# Minibinder variants against the BTB domain of KCTD7

The target was the BTB domain of human BTB/POZ domain-containing protein KCTD7.

Target sequence: EVVPLNIGGAHFTTRLSTLRCYEDTMLAAMFSGRHYIPTDSEGRYFIDRDGTHFGDVLNFLRSGDLPPRERVRAVYKEAQYYAIGPLLEQLENMQPLKG

Starting binder sequence: PPLLTKEEAREVVKKVLGKDISEEQIIGAQLVGQDDDPESEVRFIYLIQFYDDSEGSVDENGRSRVINIWFFADANGEIIDVFTNTSYIRRSDQ

The predicted pose of the binder on its target:
Amino acid sequence: EVVPLNIGGAHFTTRLSTLRCYEDTMLAAMFSGRHYIPTDSEGRYFIDRDGTHFGDVLNFLRSGDLPPRERVRAVYKEAQYYAIGPLLEQLENMQPLKG
Amino acid sequence: PPLLTKEEAREVVKKVLGKDISEEQIIGAQLVGQDDDPESEVRFIYLIQFYDDSEGSVDENGRSRVINIWFFADANGEIIDVFTNTSYIRRSDQ
């Protein structure tokens, strides 16, 4: 099943299974099927966040790919927002967060 | 759509988890989604994130426990459903 997304004006398309692959995330809760999720005027599911780095979040959910070093802090902020524990843990082991 | 103030966020945390938290513990309190259709049961989706200062809230790697609460509210702001989880992150300096 294909899901159209609008993250702060940035458009994405992905599979429902990608959004739900980790059960304890905000994305899994939103797309659980228990609730209507608001859409924009074009029918895309809308999340009022900066979408600049959402592609990196999706790539992690799709295949475990991690962002390049220069985007690690920005992706970490979004991973905190979406409560994606596995992504947070991986990013914490990368510069510049590793310390 | 109603914004969630830090005081309102503290009230929700107390209602859902029975915890009194300070404003300094709050990482974020945001409207995540809304639906203006009057037939929709869920009208608002909010996310509250805060540091948990209870015993054992810092792990062996020095990361702080964060509690995330998504709540799904009707048109009157009444909570219909709640999702919570826990993550561990490093507290950053200012």

Nothing was measured at the bench: all structures and all changes in binding were computed predictions.

## The first and second strands and the loop between them

The first mutant carried Q49->I, in the binder's second strand, and probably came out behind the starting design in the prediction. The edit exchanged an amide, which can donate and accept hydrogen bonds, for a branched hydrocarbon, which can do neither. Neither binder could be placed on the target with confidence, so no particular contact could be blamed. The starting design remained the incumbent, the best design so far and the basis for the next edit.

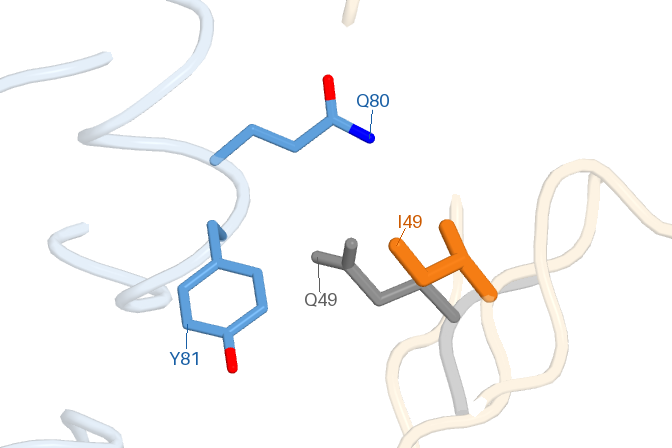
The binder edit Q49->I beside target Q80 and Y81, with the old side chain in gray, the new one in orange and the target's residues in blue. In every panel, a dashed line is a polar contact in that particular model; the text goes by what most predictions agree on, which may be fewer bonds.

With Q30->L, in the first strand, predicted binding stayed about the same. Leucine kept roughly the bulk of glutamine while removing its polarity. The binder's position on the target was as uncertain as before, and the edit was not kept.

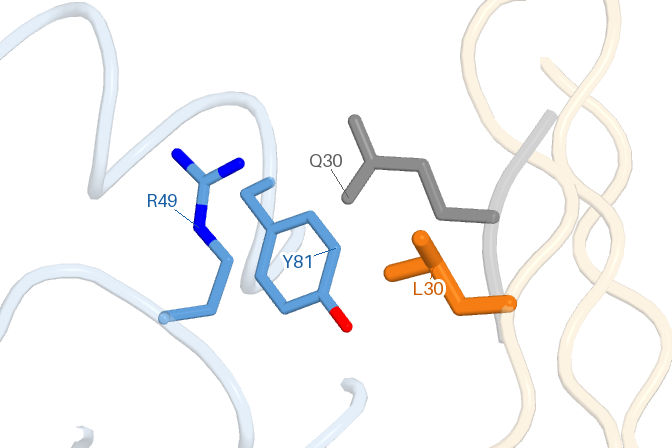
The binder edit Q30->L, with target R49 and Y81.

The edit Q49->N was computed to be roughly neutral. Asparagine preserved the amide on a side chain one methylene shorter, a milder change than isoleucine had been. This hinted that a polar group suited the position, though there was no dependable complex in which to check the idea. The incumbent stayed.

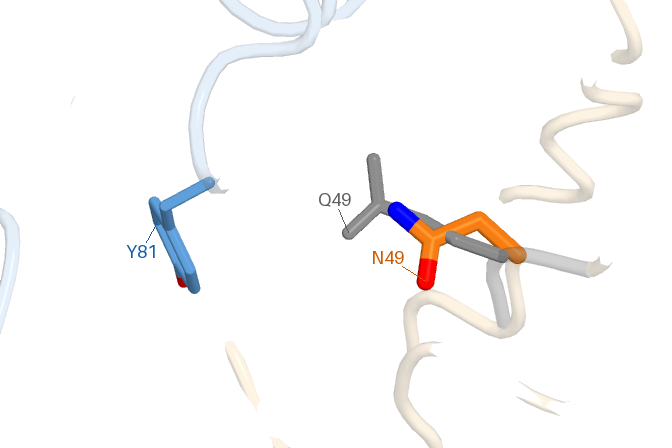
Q49->N near target Y81, with the old binder superimposed on the new pose.

Predicted affinity fell with I45->E, also in the second strand. Glutamate is less inclined to form strands than isoleucine, and its charge is costly to bury. Either property might have mattered, but with both placements unresolved, the contacts gave no explanation. The binder retained I45.

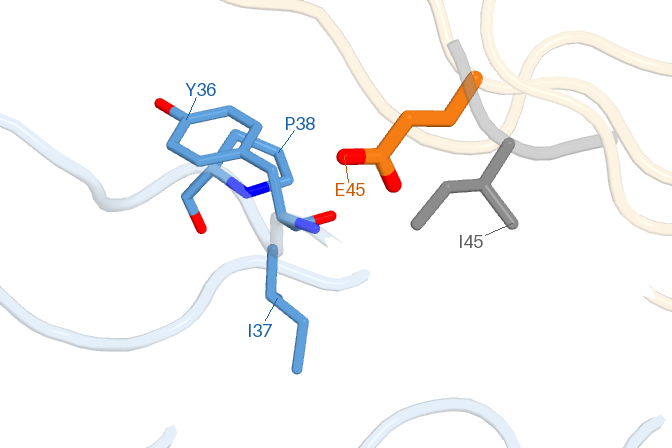
The binder edit I45->E, with target Y36, I37 and P38.

The loop mutant D35->S came out level with the incumbent in the prediction. Trading a negative charge for a small hydroxyl group left the binder without a well-defined orientation on the target, and the edit was set aside.

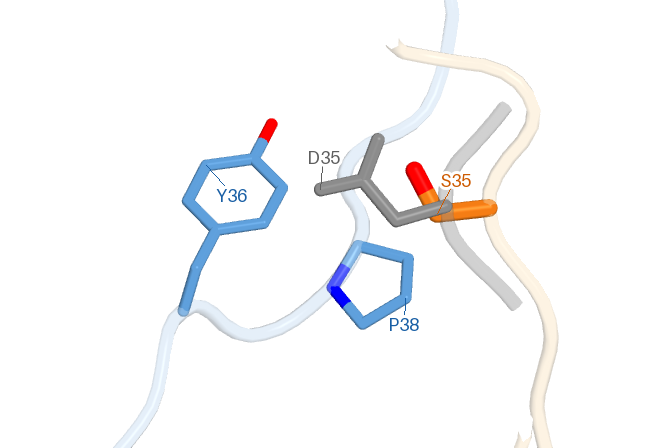
The binder edit D35->S, with target Y36 and P38.

## The fourth strand and its neighbors

The paired edits Y88->P/I89->V, at the end of the binder's fourth strand, were computed to be probably unfavorable. No reliable contacts were available for comparison. Proline lacks the backbone NH used in strand pairing and might have disturbed the local structure, but its effect could not be separated from that of valine. Neither edit was carried forward.

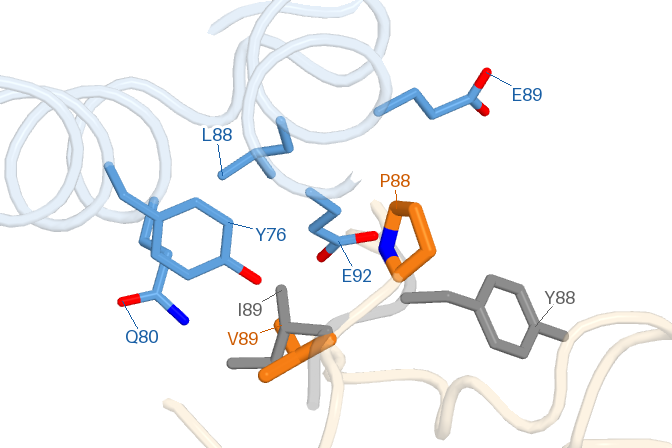
The binder edits Y88->P/I89->V, with target Y76, Q80, L88, E89 and E92.

For N68->W/R90->I, predicted binding was probably weaker. This mutant put a large aromatic ring on the third strand and replaced a positive charge just beyond the fourth with a branched aliphatic group. The added hydrophobic surface did not produce a trustworthy complex, and the part played by each edit remained unknown. Both were dropped.

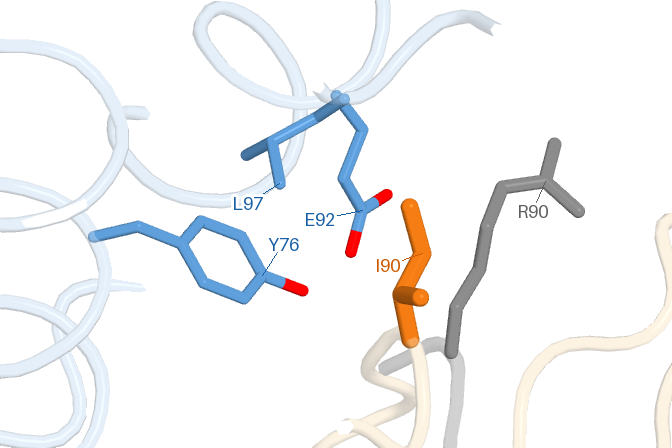
The R90->I edit of the double mutant, with target Y76, E92 and L97.

D81->S, in the fourth strand, was predicted to diminish binding. Serine can still form hydrogen bonds, but it cannot pair with a positive charge as aspartate does. The result suggested a use for the carboxylate, although the uncertain placement of both binders left any partner unidentified. The starting design was still the incumbent.

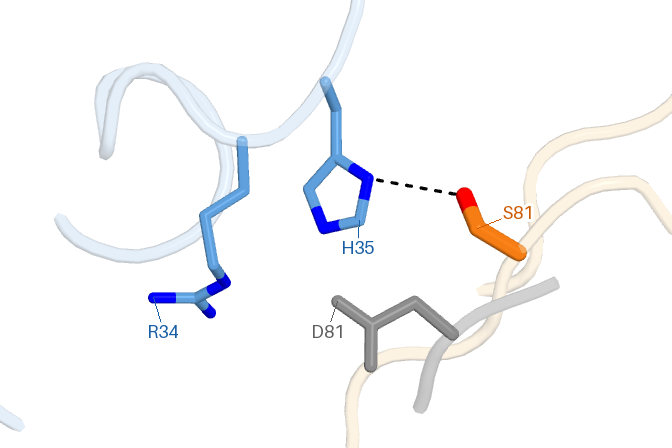
The binder edit D81->S, with target R34 and H35.

The mutant I89->V/R90->L came out far ahead in the prediction. Where the incumbent had lacked a settled position, this binder took up a defined one. Its V89 rested against target Q80 and L88, while its L90 lay against target E92 and made a backbone hydrogen bond to target Y76.

A compact valine plausibly suited the nonpolar surface offered by these helical residues, and leucine could cover the methylene groups of the target's glutamate. The hydrogen bond used the binder's main chain, so the leucine side chain could have helped it only indirectly. Neither edit could be credited alone, since valine had appeared before only alongside a proline and leucine had not been tried separately. Both were carried forward in the new incumbent.

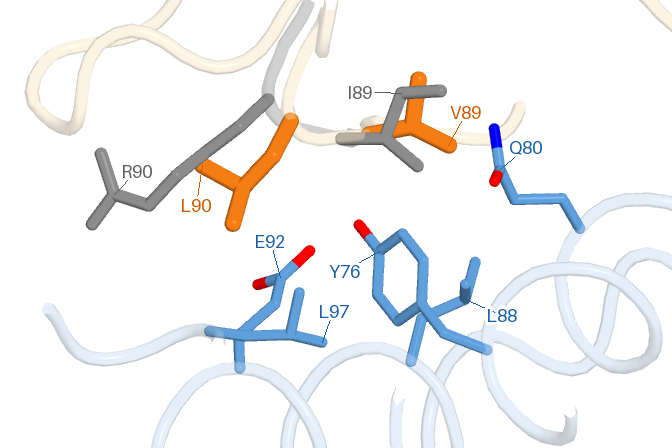
The binder edits I89->V/R90->L, with target Y76, Q80, L88, E92 and L97.

Predicted affinity fell sharply with F83->K. In the incumbent, the ring of binder F83 lay against target D24, T25 and A29; with lysine there, the binder no longer had a reliable placement at all. A nearby aspartate might seem to invite a positive charge, but the site apparently depended more on a broad, rigid, nonpolar face, which a flexible lysine could not supply. Phenylalanine was retained.

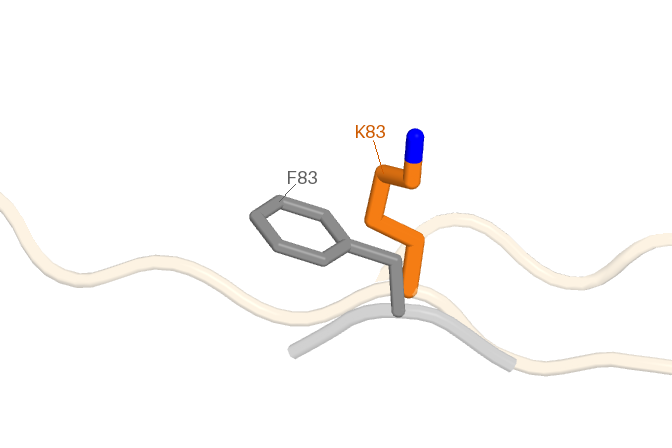
F83->K with the old binder superimposed on the new pose and no target residue near enough to be drawn.

## Contacts near target P38, Y81 and D24

Q34->M, at the end of the first strand, left predicted binding essentially unchanged. Glutamine had only grazed target P38, and methionine did no more. Elsewhere, binder W70 gained a contact with target Y82, without evident benefit. Position 34 seemed too peripheral for a more hydrophobic side chain to bury much surface, and the incumbent stood.

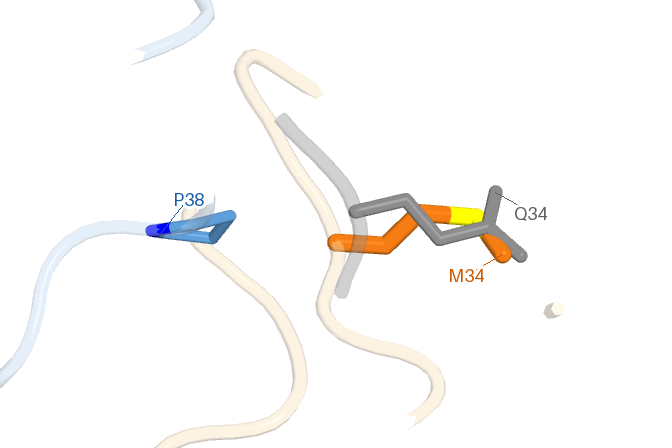
The binder edit Q34->M, with target P38.

The second-strand edit L47->M was computed to make little difference. Both leucine and methionine leaned on the target's Y81, and in the mutant binder V32 also reached target M30. The two side chains are similar in size and both nonpolar, which probably explained why the tyrosine accepted either. Leucine stayed in the design.

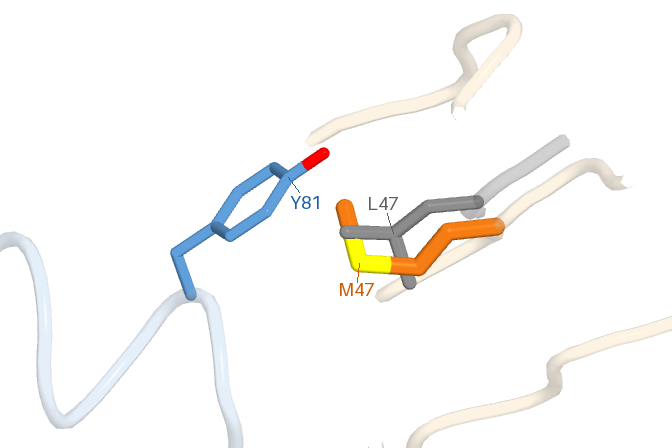
The binder edit L47->M, with target Y81.

With Q49->S/N85->K, predicted binding was much weaker. In the incumbent, binder Q49 had formed a hydrogen bond to the backbone of target Q80, while binder N85 sat against target D24 and bonded to its backbone. The mutant could not be positioned with any certainty.

Hydrogen bonds to a main chain demand the proper reach and direction, because the partner has little freedom to adjust. Serine may have been too short, and lysine too long and mobile, to stand in for the amides. The loss could have come from either edit or from both, and neither was kept.

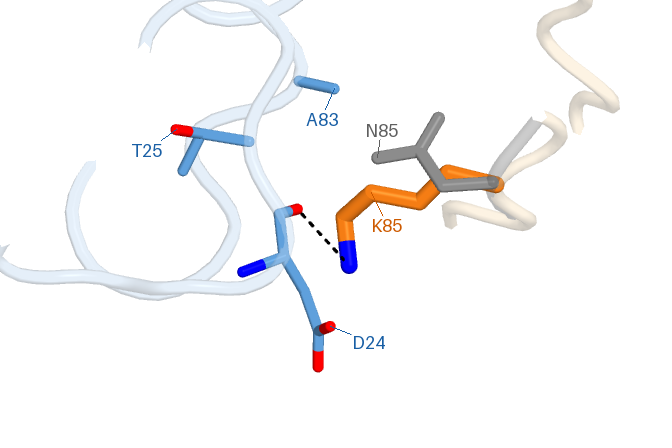
The N85->K edit of the double mutant, with target D24, T25 and A83.

## The third strand and the helix at target M26

W70->F, in the third strand, was predicted to boost binding greatly. Tryptophan had made contact with target M26, whereas phenylalanine nestled against M26, A29 and M30 together. Elsewhere, binder Q49 gained a hydrogen bond to the backbone of target Y81.

The smaller ring thus reached more of the target. Methionine and alanine side chains form a pliable nonpolar surface that suits a phenyl ring, and the bulkier indole may have kept the two proteins from closing fully. The new bond at Q49 was consistent with such a closer fit. This mutant became the incumbent, carrying F70 along with V89 and L90.

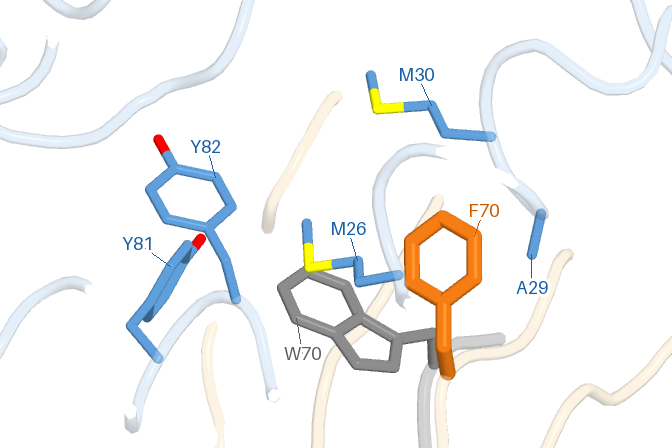
The binder edit W70->F, with target M26, A29, M30, Y81 and Y82.

## The loops and the first strand

Predicted affinity held about steady with E41->P, in the loop leading into the second strand. Neither glutamate nor proline touched the target consistently. Several other contacts shifted: binder L47 and F83 met target M26 and binder F72 met target I37, while binder V32 lost its contact with M26. This rearrangement brought no clear net advantage, and the proline was not adopted.

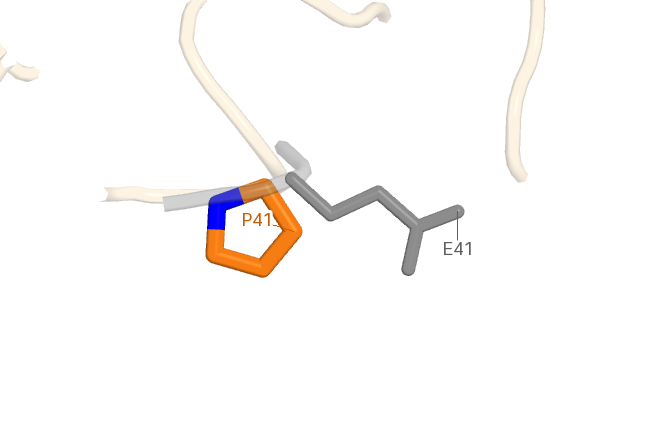
The binder edit E41->P, with no target residue close enough to be shown.

The first-strand edit G33->S was computed to be favorable. Glycine had made no lasting contact with the target, but serine fitted against target P38 and formed a hydrogen bond to the backbone of target F46. Binder F72 also came against target I37.

That last contact had appeared with E41->P to no net effect, so the serine's own interactions were the likelier source of the gain. Its short side chain could fill a small gap while offering a hydroxyl to the target's main chain, and replacing glycine may also have steadied the strand. S33 was carried forward in the new incumbent.

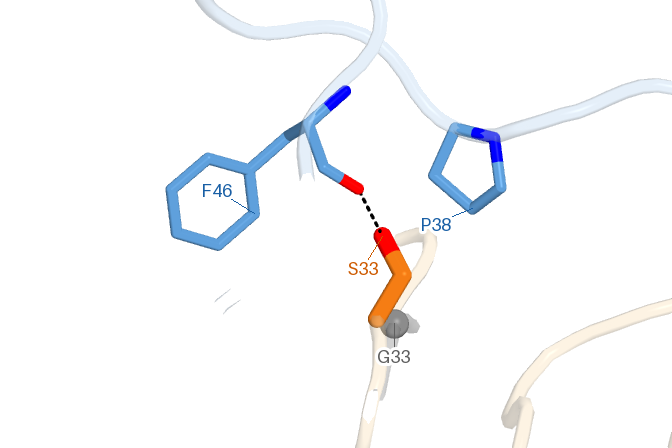
The binder edit G33->S, with target P38 and F46.

The mutant S92->E, altered near the binder's C terminus, came out neither ahead nor behind in the prediction. Serine had lacked a regular partner, whereas glutamate formed a salt bridge with target R73. Binder V32 also gained a contact with target I47, and binder N68 with target A83. A salt bridge from a flexible tail often does little more than repay the cost of shedding water and ordering the chain, which may have been the case here. The edit was not kept.

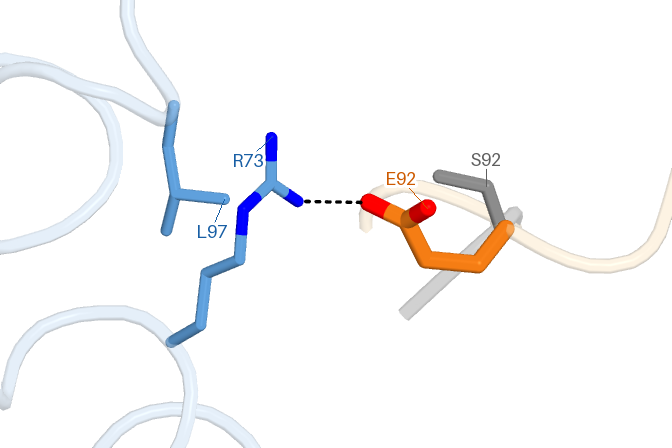
The binder edit S92->E, with target R73 and L97.

## The interface as a whole

The best design overall was the incumbent that emerged from G33->S. It differed from the start by G33->S/W70->F/I89->V/R90->L, its predicted binding was far stronger, and its interface was modelled with confidence.

Final binder sequence: PPLLTKEEAREVVKKVLGKDISEEQIIGAQLVSQDDDPESEVRFIYLIQFYDDSEGSVDENGRSRVINIFFFADANGEIIDVFTNTSYVLRSDQ

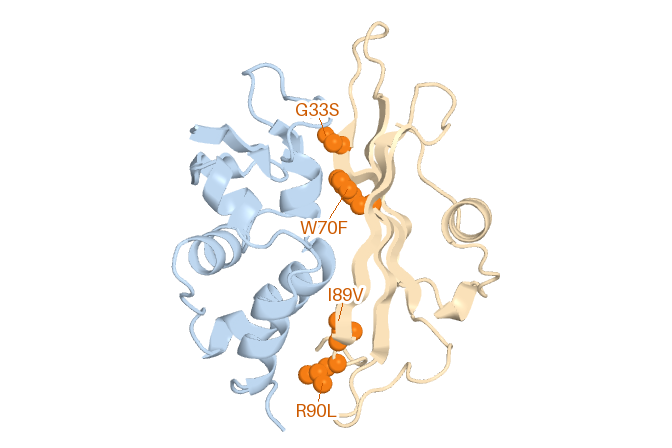
The whole final complex, with the target in pale blue, the binder in pale orange and the side chains that differ from the start as orange spheres.

The predictions favored a binder that presented well-fitted nonpolar side chains from its strands. Phenylalanine at binder positions 70 and 83 covered the target patch formed by D24, T25, M26, A29 and M30. Binder V89 and L90, favored as a pair, engaged target Y76, Q80, L88 and E92. In support, binder I45 met target P38, binder F72 met target H35 and I37, and either leucine or methionine at binder position 47 served against target Y81.

Around this packing, the favored polar groups largely addressed the target's backbone: a small hydroxyl at binder position 33 for target F46, and amides at binder positions 49 and 85, the former for target Q80 and Y81 and the latter for target D24. Binder D81 formed a salt bridge with target R34 and a hydrogen bond to target H35, and binder R63, never varied, paired with target E92. In hindsight, the contacts of I45 and D81 offered plausible reasons for the predicted losses when they were replaced.

The predictions argued against putting a charge at binder position 45 or 83, removing the carboxylate at 81, replacing the amides at 49 and 85 together, or using the larger tryptophan at 70. Edits at the peripheral positions 34, 41 and 92 offered little, even when they added contacts. What the predictions favored for this target was close nonpolar packing, bordered by hydrogen-bonding groups of suitable reach.